Student: The target is a nucleic acid-binding protein from Pseudanabaena: MSLWILDTNHIRYLQNSHPNILKRLVVANPKDVAITDITAEEQIRGWLKFMDVKSERCVWAYKGFRDTLAYLGTINILNFDENAYQIYLDLKKQLTNRVGTKDLQIAAIALSVGGIVVTSNYKDFGQVPNLPIEDWTL

The starting binder is a nanobody: QVQLVETGGGLVQPGGSLRLSCTASGFTIERFNTTWYRQAPGKQRELVAVILPIGGRKNYTDSVRGRFTISRDNTKNMVYLQMNSLKPEDTAVYYCNVLFSLSWGQGTQVTVSS

A model of the two together, with the target as the first chain:
């Protein structure tokens, strides 16, 4: 039984009708799919730019923010916990500044639970030792 | 509170039709990928159809393609599954959900029998 951890871009691609990701979803059990706290944070931050009372789309932005919070409450979100933090520190030492902080946190969470990172960013995630990676855009 | 309520199931003869309804509350259904799943006795739950946000692109599992149609009414915050040319193998409890959600409703029973 595999745990598939989708990065932020794959969530965005899915929400925008990426056909290859849809093909993979037909066979995936929702219990086997997750995101991380890192991706959840990025989804929430995506609304901040539009949540401005001076914007003519302000009400739409606050509704989108609320809908995102409601949705995040229904899905499997993996925590950046103490175990993941210790793995992150080890990875940071090994890789220095070659991989960005958020990608290292996602990788550390995946390693802590034995999950597979679903990403098209092989340049960064491929540098992480022993990390299983898949790209559902292919 | 995110809630999805399935209605419209029933007993129908082979070749018949049914229309299932999914009523959403607590969120705007148009913003998310909304799916229909089904679970037959003794089998795992399987994805049947998905309707995507904005633009409403649709996809189906092969066994229902051409017979089932998913649709959405954004003003009512509802999603539908029109099931035509029903077969005994379509007998199942049908569920609607947003993609990856672990929050399931009770479903609606569809029974296709002579």
């Amino acid at each position: 039984m595999s745990l598939w951890i989708l990065d932020t871009n794959h969530i965005r691609y899915l929400q925008n009708s990426h056909p290859n990701i849809l093909k993979r979803l037909v066979v995936a059990n929702p219990k086997d799919v997750a995101i991380t706290d890192i991706t959840a944070e990025e989804q929430i931050r995506g609304w901040l730019k539009f949540m401005d009372v001076k914007s003519e789309r302000c009400v739409w932005a606050y509704k989108g923010f609320r809908d995102t919070l409601a949705y995040l409450g229904t899905i499997n979100i993996l925590n950046f916990d103490e175990n993941a933090y210790q793995i992150y520190l080890d990875l940071k030492k090994q890789l220095t500044n070659r991989v960005g902080t958020k990608d290292l946190q996602i990788a550390a969470i995946a390693l802590s639970v034995g999950g597979i990172v679903v990403t098209s960013n092989y340049k960064d995630f491929g540098q992480v030792p022993n990390l299983p990676i898949e790209d559902w855009t292919l | 509170q995110v809630q999805l309520v399935e209605t419209g199931g029933g007993l129908v003869q082979p070749g018949g039709s049914l229309r299932l309804s999914c009523t959403a509350s607590g969120f705007t259904i148009e913003r998310f990928n909304t799916t229909w799943y089904r679970q037959a006795p003794g089998k795992q739950r399987e994805l049947v159809a998905v309707i995507l946000p904005i633009g409403g692109r649709k996809n189906y599992t092969d066994s229902v393609r051409g017979r089932f149609t998913i649709s959405r009414d954004n003003t009512k915050n509802m999603v539908y599954l029109q099931m035509n040319s029903l077969k005994p193998e379509d007998t199942a409890v049908y569920y609607c959900n947003v993609l990856f959600s672990l929050s399931w409703g009770q479903g609606t029973q569809v029974t296709v029998s002579s």

How does it sit?

Tutor: Structures and binding outcomes here are all computed, not measured. Numbering runs sequentially along each chain, without an antibody scheme.

In the binder's CDR3 loop, Leu99 and Phe100 meet a hydrophobic patch around target Leu14 and Leu25, while Ser101 and the Leu102 backbone hydrogen-bond to target Thr74. In CDR1, Thr28, Arg31 and Phe32 gather around target Asp67. In CDR2, Leu52 rests against target Ser17 and Leu22.

Student: Evaluate leucine 52 to isoleucine with leucine 102 to arginine: better binder, worse, or equivalent?

Tutor: Predicted worse. Ile52 keeps the same partners. Arg102 retains the backbone bond but leaves target Pro30 and Lys31 for Asn76. Losing that packing may hurt, though neither mutation is isolated.

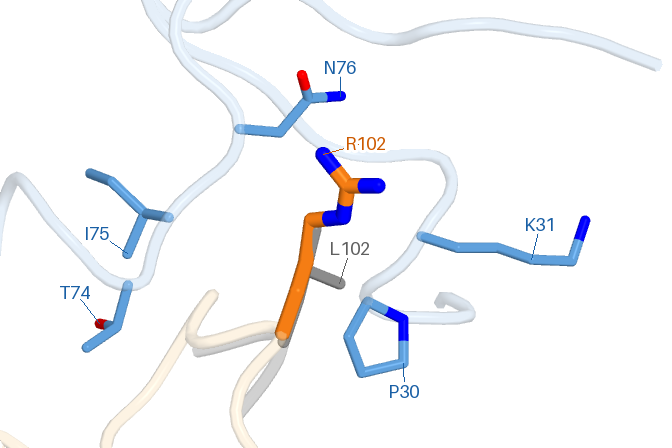
Leucine 102 to arginine near target Pro30, Lys31 and Asn76, with the old side chain gray, the new orange and target residues blue. Dashes in these pictures mark polar contacts in a single prediction; the text goes by what most predictions agree on, which may be fewer bonds.

Student: Does serine 101 to arginine sacrifice binding strength?

Tutor: Yes, predicted strength falls. Serine's hydrogen bond to target Thr74 gives way to simple packing, and binder Leu99 loses target Leu25. Despite new hydrogen bonds elsewhere, the long arginine seems to unsettle the fit.

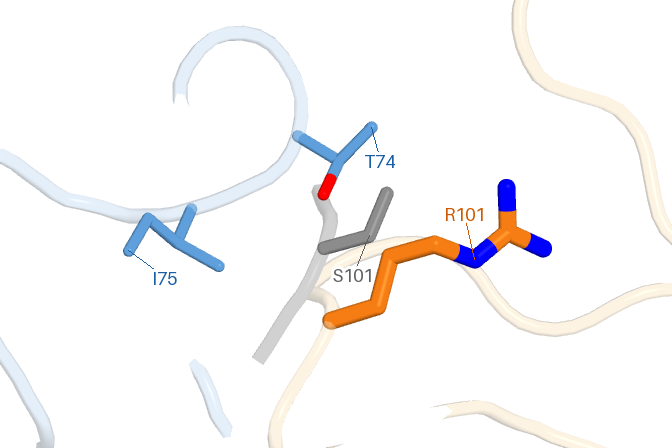
Serine 101 to arginine beside target Thr74 and Ile75.

Student: Is the phenylalanine 100 to leucine variant a poorer binder than the baseline?

Tutor: No, it is predicted to bind better, and becomes the baseline. Leucine keeps target Leu14, Leu25 and Val33 and trades Leu6 for Ile75, while binder Asn33 gains a hydrogen bond to the target's Leu14 backbone. A smaller hydrophobic side chain may settle into this patch more easily than a rigid ring.

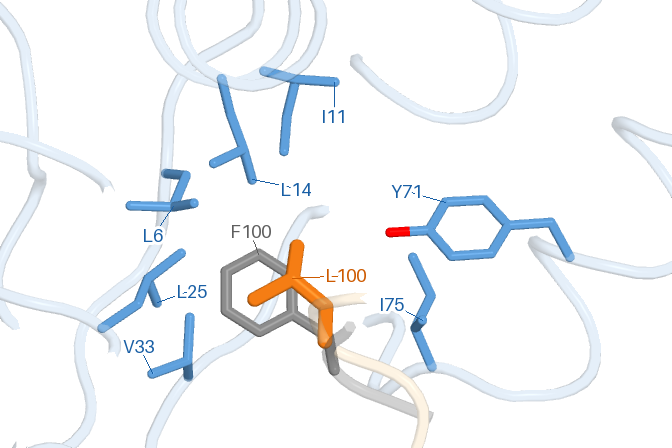
Phenylalanine 100 to leucine among target Leu14, Leu25, Val33 and Ile75.

Student: Is the effect on affinity of threonine 28 to serine with leucine 99 to lysine positive, negative, or null?

Tutor: Strongly negative in the prediction, with no reliable placement of the binder. In the baseline, Thr28 hydrogen-bonds to target Lys63 and Asp67, and Leu99 lies against target Leu14. A charge in that hydrophobic patch is the likelier problem, but this is an inference.

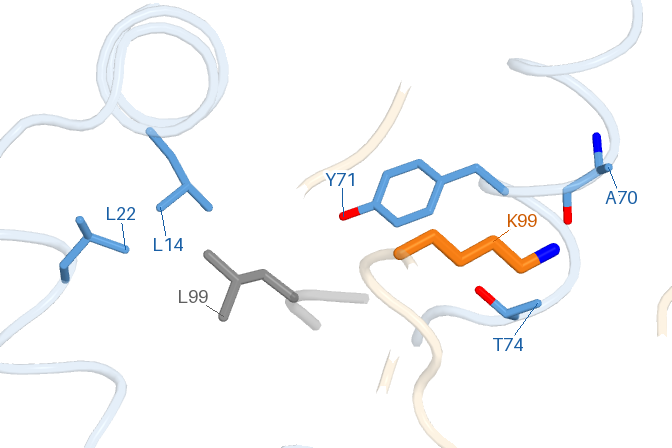
Leucine 99 to lysine, laid onto the earlier design's pose, near target Leu14 and Tyr71.

Student: How about arginine 31 to glutamine with leucine 100 to tyrosine: better, worse, or equivalent?

Tutor: Far worse, as modelled. Arg31 forms a salt bridge with target Asp67 and leans on Trp47, whereas glutamine only grazes Asp67. Tyr100 still reaches the hydrophobic patch but brings bulk and a polar hydroxyl. Either mutation could be costly.

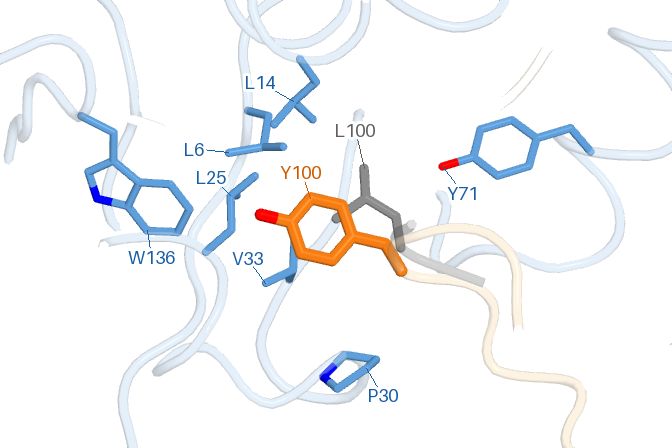
Leucine 100 to tyrosine among target Leu6, Leu14, Leu25 and Val33.

Student: Does leucine 52 to methionine with isoleucine 54 to lysine sacrifice strength?

Tutor: No, predicted strength improves, and both join the baseline. Leu52 by now touches only target Ser17, and methionine regains Leu22, perhaps through its flexibility. Binder Val50 also meets target Leu22. Position 54 has no consistent contact either way, though it may still contribute.

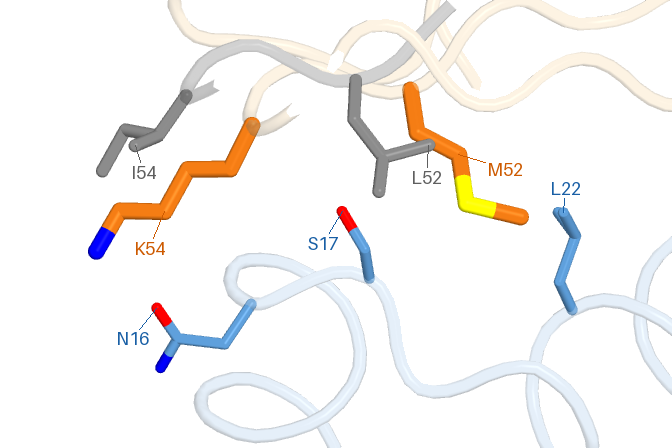
Leucine 52 to methionine and isoleucine 54 to lysine, with target Ser17 and Leu22.

Student: Is the variant with phenylalanine 32 to asparagine and leucine 99 to isoleucine a poorer binder?

Tutor: Yes, it is expected to be poorer. The Phe32 ring lies against target Asp67 and Tyr71, while asparagine hardly reaches Tyr71. Ile99 keeps its backbone bond to target Tyr71 but loses Leu14. Thinner packing at both sites plausibly explains the decline.

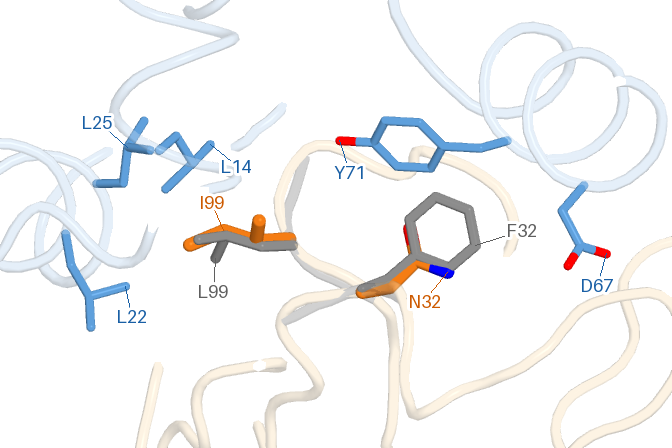
Phenylalanine 32 to asparagine and leucine 99 to isoleucine, with target Leu14, Asp67 and Tyr71.

Student: What is the effect on affinity of leucine 99 to asparagine with leucine 100 to tyrosine?

Tutor: The computed effect is strongly negative, and no trustworthy bound arrangement emerges. Together the leucines cover target Leu14, Leu25 and Val33, a surface that presumably offers more polar replacements little in return for shedding water.

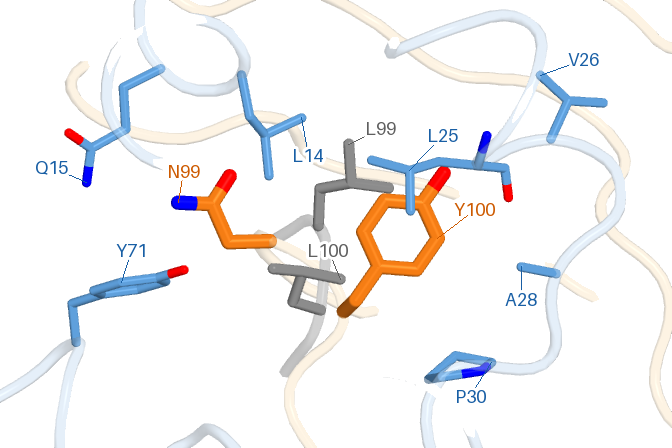
Leucine 99 to asparagine and leucine 100 to tyrosine near target Leu14 and Leu25.

Student: Evaluate valine 50 to threonine with serine 101 to glycine.

Tutor: A far worse binder, by prediction. Valine's packing against target Leu22 dwindles to a glancing touch with polar threonine. Position 101 only brushes the target before and after, although glycine may loosen the loop. These small contact changes don't fully explain so large a drop.

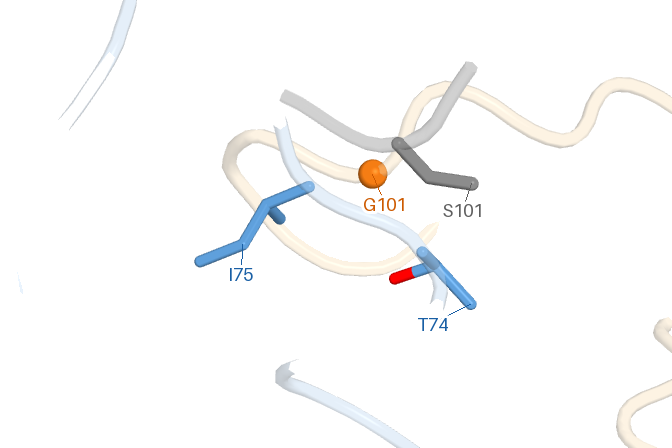
Serine 101 to glycine beside target Thr74 and Ile75.

Student: Does threonine 28 to lysine with valine 98 to methionine sacrifice strength?

Tutor: No, predicted strength is about preserved, and the baseline stays. Lys28 keeps the backbone hydrogen bond to target Asp67 but loses the side-chain one. Met98 sits against target Tyr71, as valine does.

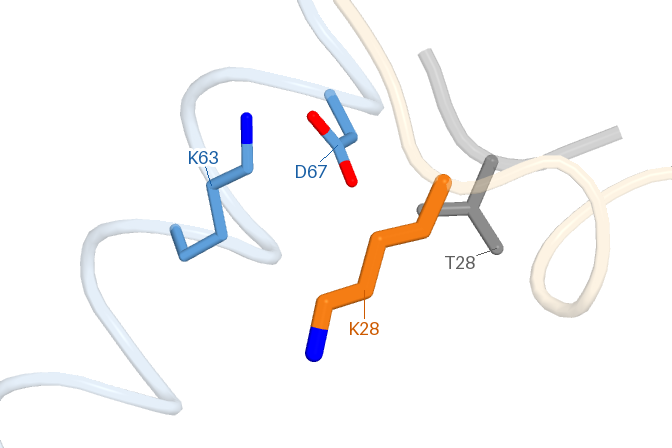
Threonine 28 to lysine near target Lys63 and Asp67.

Student: Is the variant with threonine 28 to lysine alone a poorer binder than the baseline?

Tutor: Yes, it is modelled as poorer. Both hydrogen bonds to target Asp67 go, and the lysine lies against target Lys63, a like charge. Met98 may therefore compensate in the paired variant, though its contacts don't show how.

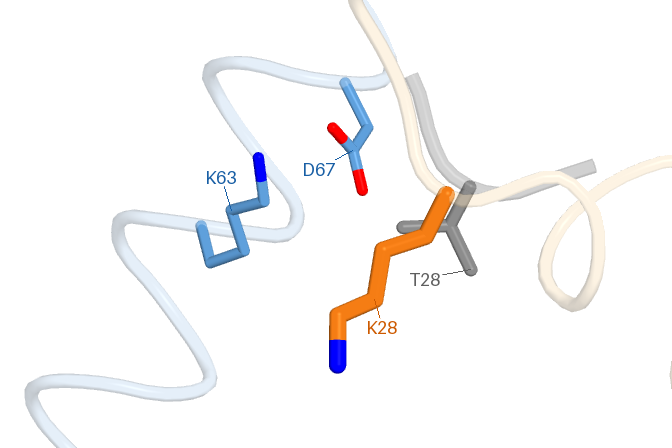
Threonine 28 to lysine beside target Lys63 and Asp67.

Student: Is the effect of asparagine 33 to isoleucine with threonine 34 to asparagine positive, negative, or null?

Tutor: Positive for predicted affinity, so both carry forward. Position 33 exchanges its hydrogen bond to the target's Leu14 backbone for packing against Leu14 and Leu22. Position 34 makes no lasting contact before or after. Wider hydrophobic coverage is a plausible reason, though the mutations aren't separated.

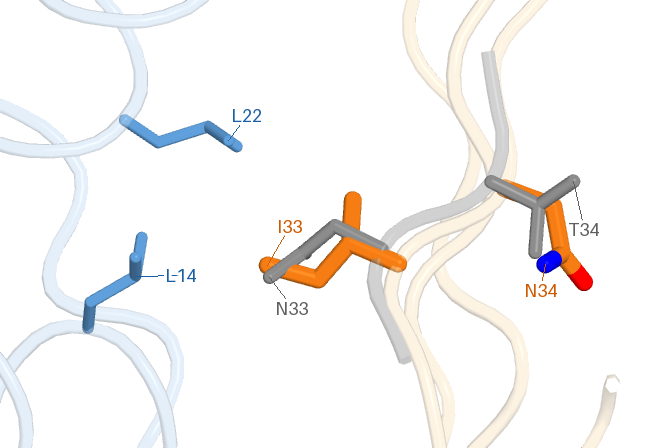
Asparagine 33 to isoleucine and threonine 34 to asparagine, with target Leu14 and Leu22.

Student: And isoleucine 33 to phenylalanine: better, worse, or equivalent?

Tutor: About equivalent in the prediction, so isoleucine stays. The ring keeps target Leu14 and Leu22 and adds Ser17, which binder Met52 loses. This site seems to accept either hydrophobic shape.

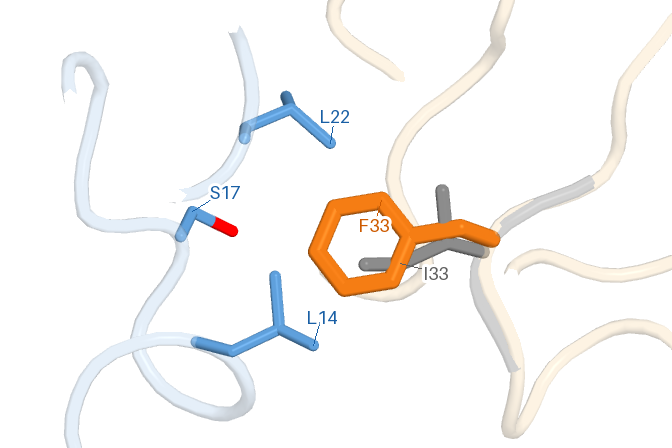
Isoleucine 33 to phenylalanine among target Leu14, Ser17 and Leu22.

Student: Does threonine 28 to serine with arginine 31 to leucine sacrifice strength?

Tutor: No, computed strength roughly holds, and the baseline is unchanged. Ser28 still bonds to target Lys63 and, through its backbone alone, to Asp67. Leu31 gives up the salt bridge but stays against target Trp47, suggesting that packing here may matter more than charge.

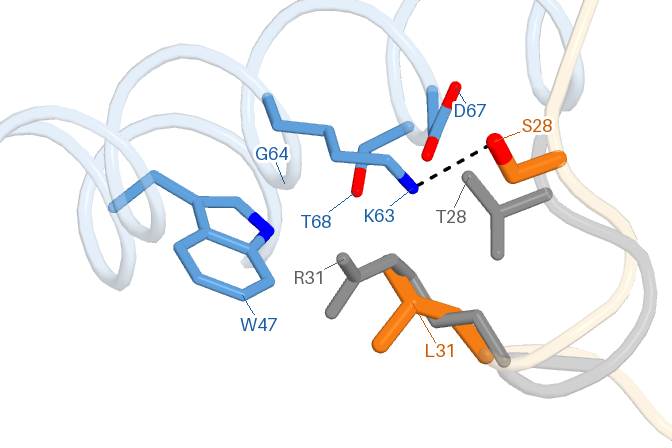
Threonine 28 to serine and arginine 31 to leucine, with target Trp47, Lys63 and Asp67.

Student: Is the variant with leucine 100 to valine and serine 101 to glycine a poorer binder?

Tutor: Yes, it is predicted to be far poorer, and its position on the target is uncertain. In the baseline, Leu100 touches target Val33 and Ser101 bonds to target Thr74. Valine may be too short, or glycine too flexible.

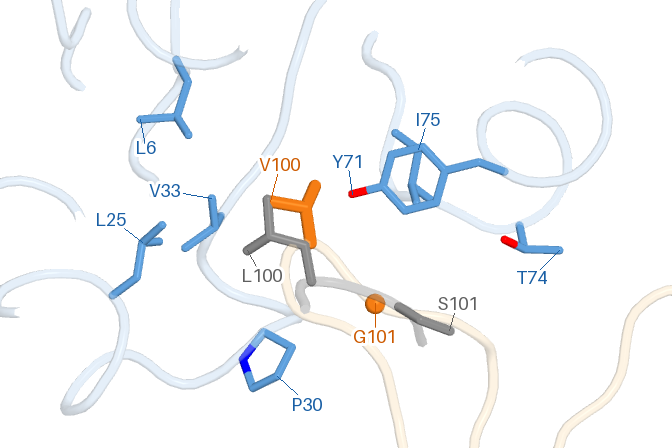
Leucine 100 to valine and serine 101 to glycine near target Val33 and Thr74.

Student: Which design comes out best overall?

Tutor: The one carrying Ile33, Asn34, Met52, Lys54 and Leu100. It has a confidently modelled interface and is predicted to bind far better than the start: QVQLVETGGGLVQPGGSLRLSCTASGFTIERFINTWYRQAPGKQRELVAVIMPKGGRKNYTDSVRGRFTISRDNTKNMVYLQMNSLKPEDTAVYYCNVLLSLSWGQGTQVTVSS

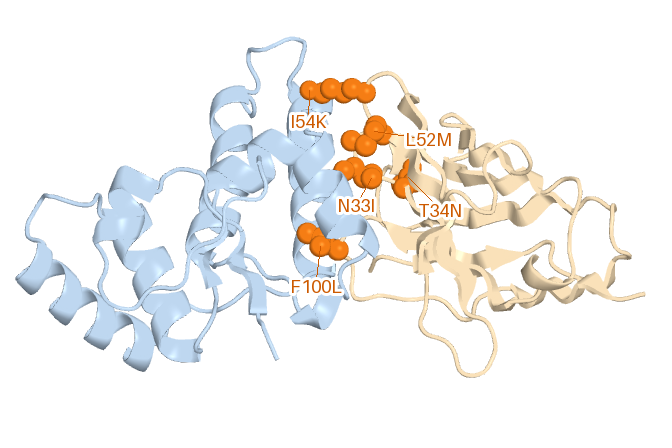
The final complex, with the target pale blue, the binder pale orange and mutated side chains as orange spheres.

Student: What does this target want from a binder?

Tutor: The predictions favor hydrophobic cover over target Leu14, Leu22, Leu25 and Val33, supplied by binder leucines at 99 and 100, isoleucine or phenylalanine at 33, and methionine at 52. Around target Trp47, Asp67 and Tyr71, they favor a small hydroxyl side chain at binder position 28, arginine or leucine at 31, and phenylalanine at 32. Binder Ser101 and Leu102 hold the edge at target Thr74.

They disfavor arginine at binder position 101 and lysine alone at 28. Paired mutations also argue, less directly, against polar replacements at 32, 50, 99 and 100, and against glycine at 101.